Q: The target is a phosphoesterase from Erysipelothrix: MNILIISDIHGSHERLRDVLNTPYPYDMVVLVGDNLYHGPRNPILEDYNPQKVADQLNGLSVPVLAVRGNCDAEVDQMLLNFSMMQDYTVTNLNNITTYITHGHLLNPVDDGPKKRSRLFISGHTHIPTMNDVDGVMLFNPGSIALPKEGHPNTYGYLSGTTLTTFTLKHEVYMTSSLSYE

The starting minibinder is: SREALRRRELVAMEDFADRMADLRERRRELGALQAREGSERLRRDLEAIEGALRFYQRVYDDFGRRAQ

Predicted starting complex, target first:
Amino acid sequence: MNILIISDIHGSHERLRDVLNTPYPYDMVVLVGDNLYHGPRNPILEDYNPQKVADQLNGLSVPVLAVRGNCDAEVDQMLLNFSMMQDYTVTNLNNITTYITHGHLLNPVDDGPKKRSRLFISGHTHIPTMNDVDGVMLFNPGSIALPKEGHPNTYGYLSGTTLTTFTLKHEVYMTSSLSYE
Amino acid sequence: SREALRRRELVAMEDFADRMADLRERRRELGALQAREGSERLRRDLEAIEGALRFYQRVYDDFGRRAQ
Repeated sequence: MNILIISDIHGSHERLRDVLNTPYPYDMVVLVGDNLYHGPRNPILEDYNPQKVADQLNGLSVPVLAVRGNCDAEVDQMLLNFSMMQDYTVTNLNNITTYITHGHLLNPVDDGPKKRSRLFISGHTHIPTMNDVDGVMLFNPGSIALPKEGHPNTYGYLSGTTLTTFTLKHEVYMTSSLSYE
Repeated sequence: SREALRRRELVAMEDFADRMADLRERRRELGALQAREGSERLRRDLEAIEGALRFYQRVYDDFGRRAQ
């Protein structure tokens, strides 16, 4: 299975279009939060258009797994045709136990579920990261819209056990294997 | 329940109102900057804010009618 991992869209419809037009095949989209609203501390981008982002996301022909970000609210759930208000989820992606949360909640769950996962996906910081700590891959795909700390706009991609962060030009920025070799 | 659904709709209406208020504030700030410095970049940003305000206002009005 091939999975797009997208975070911190903040209503940037052109950047979302560029990511969804990736040359890499995908069977599923994971949304790590902050989809439509620009956010009170963020600049408004010239391509800010929450209606077009909602239309693009509602038009996806593949399954969407989403968690709530700090800028997501009930209004977003009323606009989106997939469930996105859960604070976290635990699932299996390509036989990899995966914990997904936006990362804005101080103590959303015990460390137990995180430590029992192989892949821990977060967003919120807008900083792409890929750190394997005690057998748990701590992964942030970065922001497609509002990157921080000098990083490019990025999205994530999981294919088999290969985890990749791509730039919006679809070039590899970071990559690692989740295999237990 | 119908009561739980109504509560979620009222929260959503408050969310729309808060977002529109924030965007109006941003419009005032960028409008003042556009009047002083004027640029194509600021014009596009103001157009994006206006589009988002129209969208949220339309959705807010639709919810207001259903909540009556």

How does it sit?

A: The structures and binding effects here are a model's predictions, not measurements. The binder's first helix runs along target Glu74, Val75 and Met78 and reaches the loop around Tyr37. Its second helix covers target Ile44, Pro50 and Leu79.

Q: Is E9L+Y56I worse at binding than the start?

A: No, it is predicted to be far better, and becomes the working design. Binder Leu9 rests against target Met78, which glutamate only grazed, while Ile56 gives up tyrosine's contact with target Pro50. Leucine plausibly suits the greasy methionine, but neither mutation is tested alone.

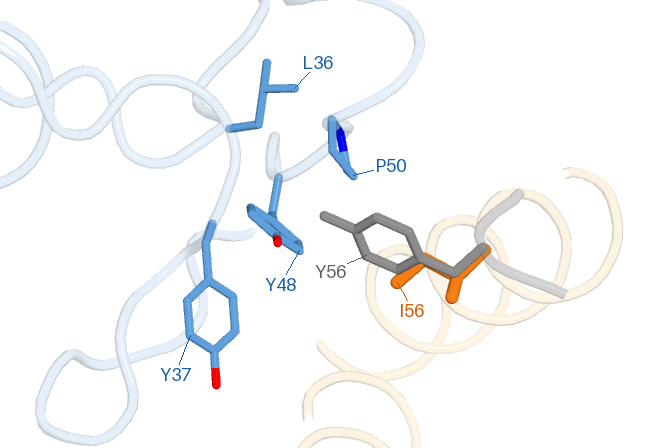
Y56I near target Tyr48 and Pro50, with the old side chain gray, the new one orange and target residues blue. Throughout, dashed lines are the polar contacts of just the one model drawn; a bond that most other predictions lack is treated as absent in the text.

Q: Imagine adding L5F+A52G. How would affinity compare?

A: Predicted affinity is much lower. Binder Phe5 gains a firmer contact with target Met78, but Gly52 loses alanine's hold on target Tyr48 and Pro50. Glycine may also loosen the helix.

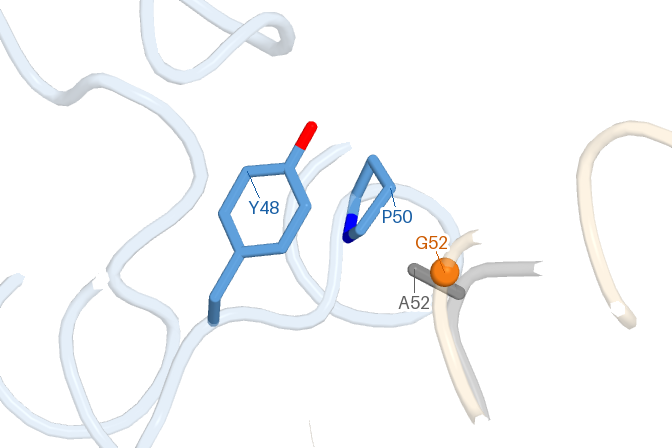
A52G beside target Tyr48 and Pro50.

Q: Would you expect R8Y to destabilise the complex?

A: Yes, a large destabilisation is expected. Tyrosine still meets target Glu74 and Met78 but cannot replace binder Arg8's salt bridge to Glu74, suggesting that the charge matters.

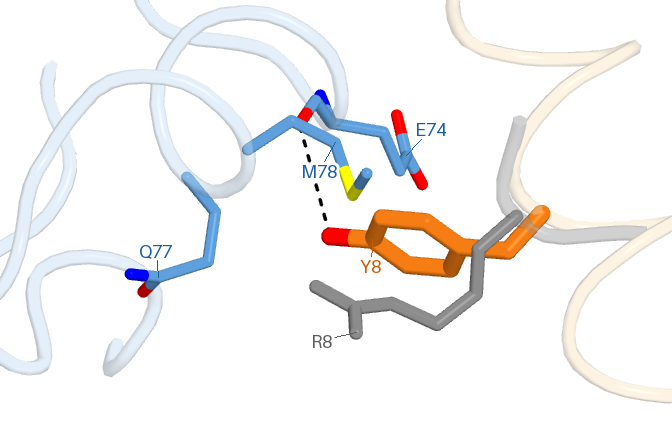
R8Y beside target Glu74, Gln77 and Met78.

Q: Does the D15R+R41A candidate bind worse than the working design?

A: Yes, it is predicted to be far worse, with no reliable placement. Binder Asp15 normally hydrogen-bonds to the backbone of target Glu74 and Val75, and binder Arg41 pairs with target Glu46. Either loss could be responsible.

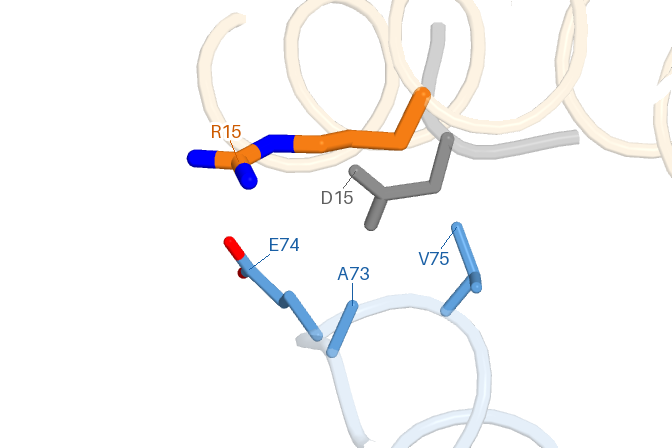
D15R beside target Ala73, Glu74 and Val75.

Q: How would affinity change with R19L+D22A?

A: Computed affinity falls sharply, and the binding position becomes uncertain. In the working design, Arg19 lies against target Tyr37, bonds to the Cys71 backbone and forms a salt bridge with Asp76, while binder Asp22 hydrogen-bonds to target His38. Nonpolar side chains cannot supply those bonds.

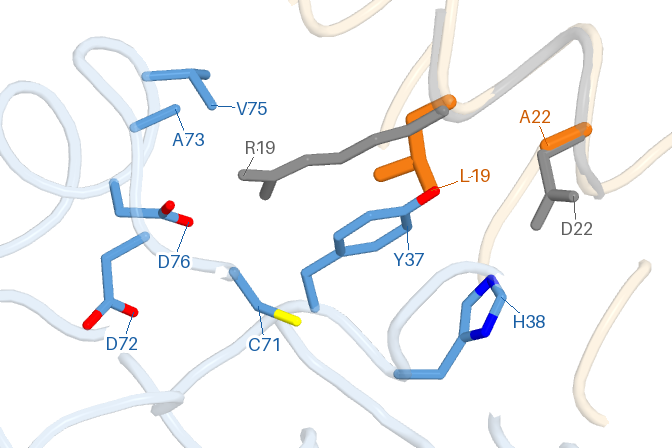
R19L+D22A laid onto the earlier design's pose, near target Tyr37, His38, Cys71 and Asp76.

Q: Would F63W destabilise the complex?

A: No, predicted stability stays about the same. Binder Phe63 touches target Met78, and tryptophan adds Val75 and Leu79. However, binder Val59 loses Leu79, perhaps cancelling the gain. Phe63 stays.

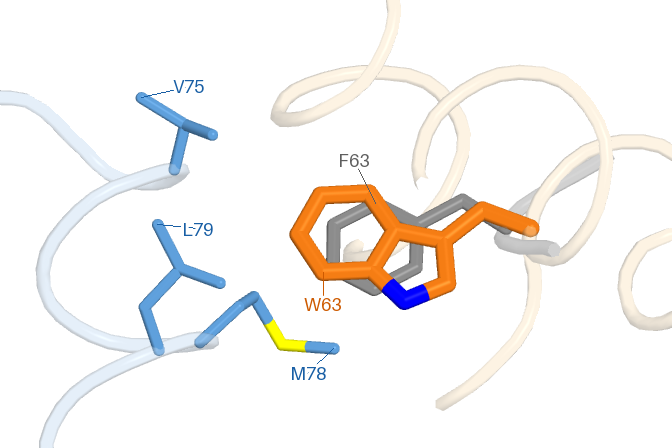
F63W beside target Val75, Met78 and Leu79.

Q: Is R19Y worse at binding?

A: Yes, much worse in the prediction, and no dependable pose emerges. Tyrosine cannot form arginine's salt bridge to target Asp76, and its rigid ring may fit poorly in these surroundings.

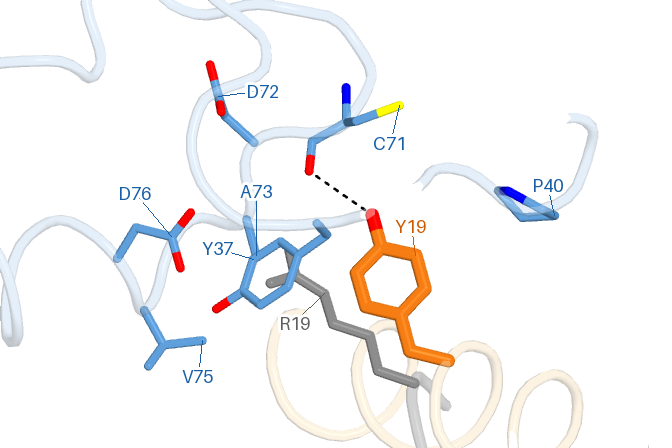
R19Y near target Tyr37, Cys71 and Asp76.

Q: Imagine F16A+R19Y instead. How does it compare with the working design?

A: Predicted affinity is comparable. Binder Tyr19 now nestles against target Tyr37 and Val75 and hydrogen-bonds to Asp76 and the Cys71 backbone. Binder Ala16 surrenders most of phenylalanine's contact with target Val75 and Leu79. F16A thus rescues the tyrosine, possibly by making room, but the pair is not carried forward.

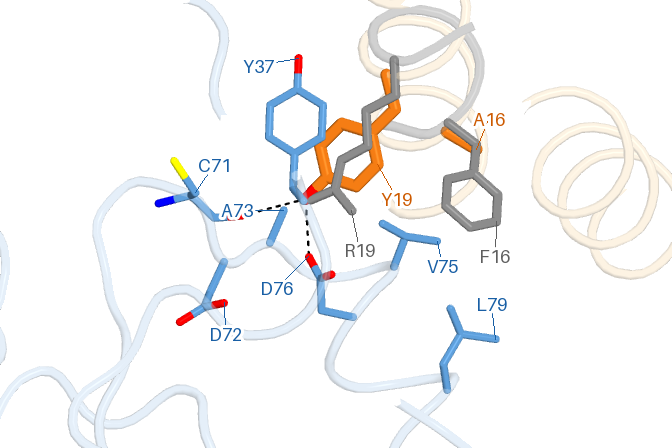
F16A+R19Y near target Tyr37, Val75, Asp76 and Leu79.

Q: Would you expect D45I to destabilise the complex?

A: No, it is predicted to stabilise it, and joins the working design. Binder Asp45 sits near target Glu46, putting two negative charges together. Isoleucine removes that likely repulsion and leans on target Ile44 and Glu46.

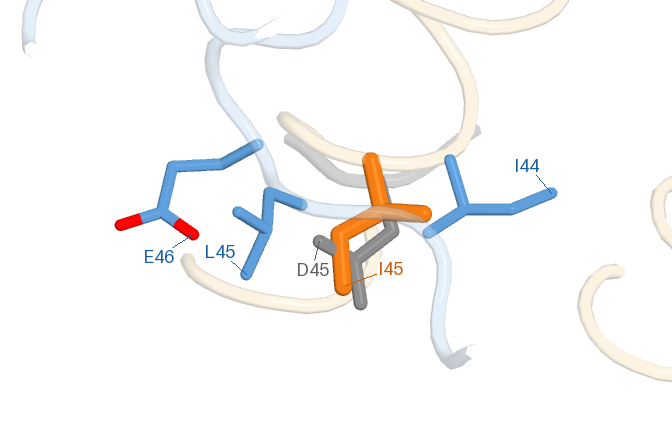
D45I beside target Ile44, Leu45 and Glu46.

Q: Is D15Y+D22I worse than this new working design?

A: Yes, predicted binding is weaker. Binder Tyr15 still touches target Ala73 and Val75 but lacks aspartate's backbone hydrogen bonds, and binder Ile22 loses the bond to target His38. Binder Arg8, Val11 and Ala12 also stop packing against target Glu74. The mutations' shares cannot be separated here.

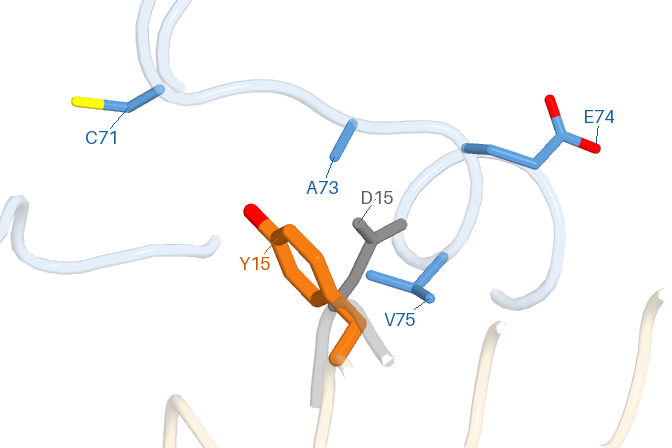
D15Y near target Ala73, Glu74 and Val75.

Q: Suppose the only change is D22R. What happens to affinity?

A: Modelled affinity is roughly unchanged, so Asp22 stays. Arginine loses the bond to target His38 and only brushes Tyr37 and Pro40, while binder Arg44 gains a salt bridge to target Glu46. The lost bond seems dispensable or compensated.

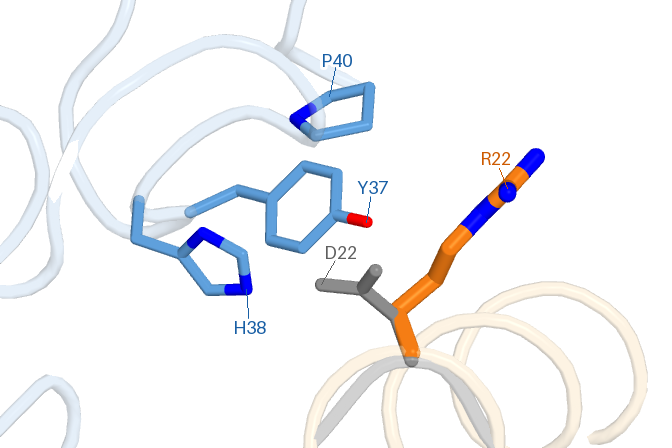
D22R near target Tyr37, His38 and Pro40.

Q: Would V11R+R26S make the complex less stable?

A: No, expected stability is similar, and neither is kept. Binder Arg11 contacts target Glu74 as valine does. Binder Ser26 loses arginine's bonds to the backbone of target Pro40 and Asn42, and most of its contact with Ile44. A new bond from binder Asp22 to target Tyr37 may offset this.

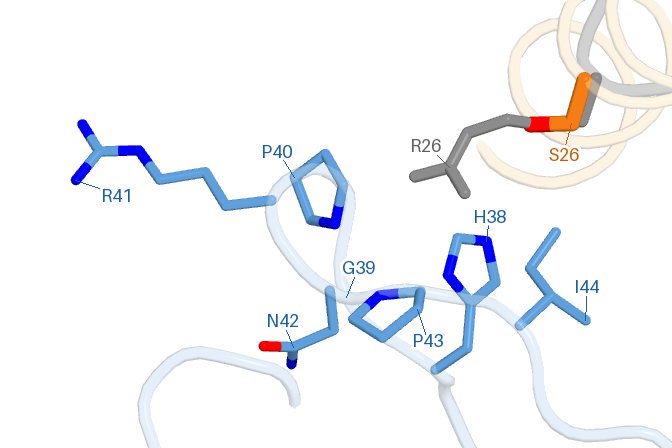
R26S near target Pro40, Asn42 and Ile44.

Q: Is the I45T candidate a worse binder?

A: No, it is predicted to be equivalent, and Ile45 stays. Threonine keeps the contact with target Ile44 but drops Glu46. This suggests that D45I helps by removing the charge or reaching Ile44, without needing a large greasy group.

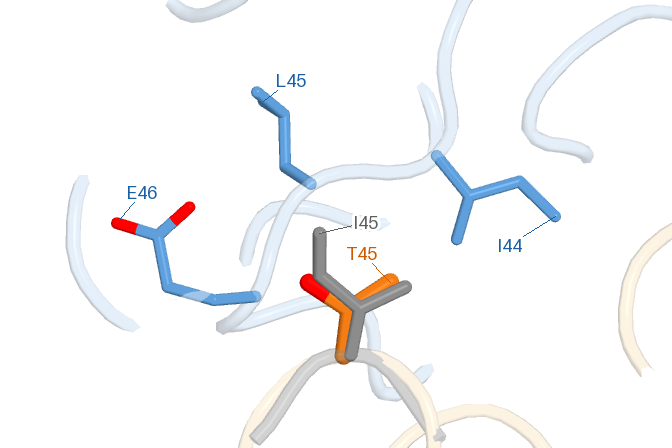
I45T beside target Ile44 and Glu46.

Q: Picture a version with R19W. How would its affinity compare?

A: Predicted affinity is lower. Tryptophan spreads over target Leu36, Tyr37, Pro50 and Val75 and hydrogen-bonds to Tyr48. That broader contact apparently does not repay the loss of arginine's bonds to target Cys71 and Asp76.

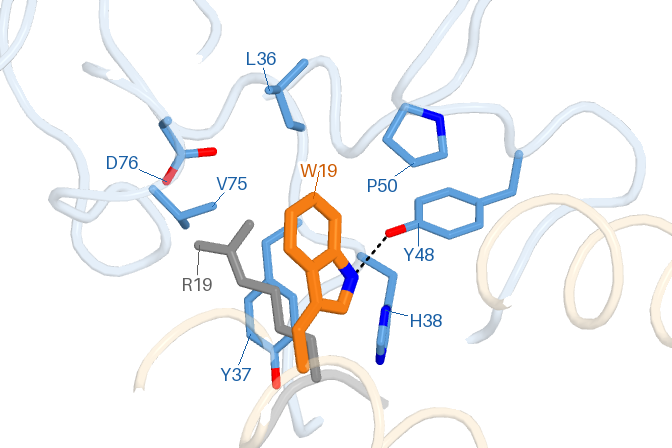
R19W among target Leu36, Tyr37, Tyr48, Pro50 and Asp76.

Q: Would you expect R44H+A52F to destabilise the complex?

A: Yes, the predicted loss is large. Binder His44 lacks arginine's contact with target Glu46. Binder Phe52 keeps target Pro50 but trades Tyr48 for Tyr37, while binder Phe16, Phe55 and Arg58 lose target Leu79, Pro50 and Gln51, respectively. The ring may wedge the surfaces apart, though its effect is not isolated.

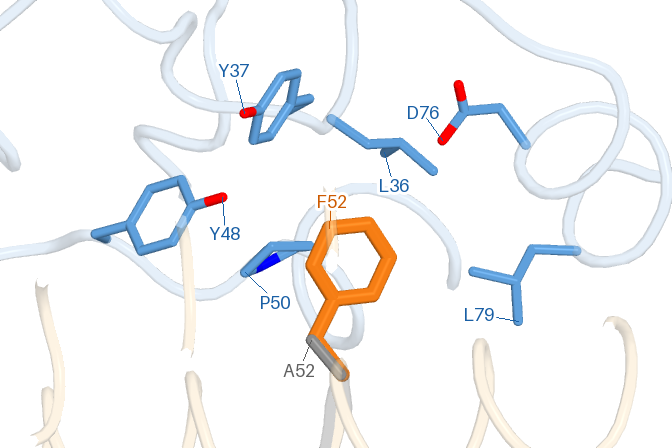
A52F near target Tyr37, Tyr48 and Pro50, with the old binder laid onto the new pose.

Q: Is A12M worse at binding?

A: Yes, computed binding is weaker. Methionine keeps alanine's contacts with target Glu74 and Val75 and adds Met78. But binder Arg8 and Leu9 lose Met78, and binder Val11 loses Glu74, so the longer chain seems to displace its neighbours.

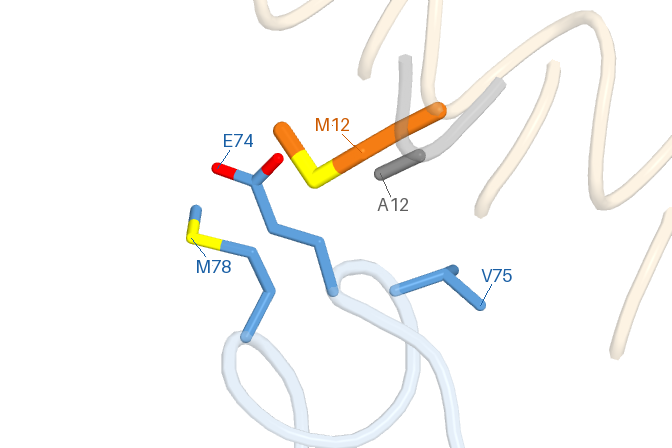
A12M beside target Glu74, Val75 and Met78.

Q: Imagine A12S+I49V. Where would affinity stand?

A: It is predicted to be about level, so neither is adopted. Binder Ser12 keeps target Val75 while losing Glu74, and binder Val49 reaches target Ile44 as isoleucine does. These modest size changes appear tolerable.

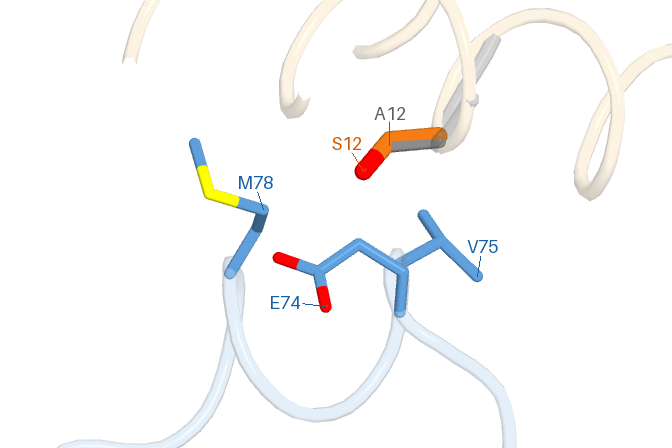
A12S beside target Glu74, Val75 and Met78.

Q: Which candidate ranks best overall?

A: The one carrying E9L+D45I+Y56I, which has a confidently modelled interface and is predicted to bind far better than the start: SREALRRRLLVAMEDFADRMADLRERRRELGALQAREGSERLRRILEAIEGALRFIQRVYDDFGRRAQ

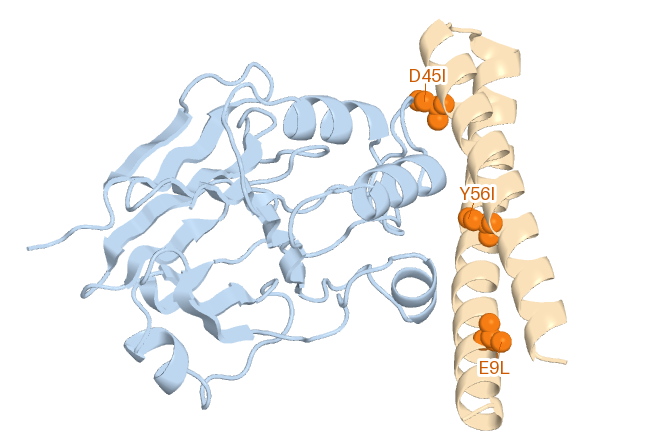
The whole final complex, with the target pale blue, the binder pale orange and the side chains from E9L+D45I+Y56I as orange spheres.

Q: What does this target want from a binder?

A: On the binder's first helix, the predictions favor a positive Arg8 facing target Glu74, and Arg19 bonding to target Cys71 and Asp76. Tyrosine matches that arginine only alongside F16A. They also appear to favor binder Asp15 against the target backbone and a hydrophobic Leu9 on target Met78, although that evidence comes from paired mutations.

On the second helix, they favor an uncharged residue at position 45, near target Ile44 and Glu46, while binder Ile49, Phe55, Val59 and Phe63 supply hydrophobic contact. Binder positions 12 and 52 seem best kept small, with alanine suiting both, and positions 22 and 26 look more forgiving. The predictions argue against an acid beside target Glu46, probably against glycine or a ring at binder position 52, and against bulk that adds contact at the expense of polar bonds or neighbouring side chains.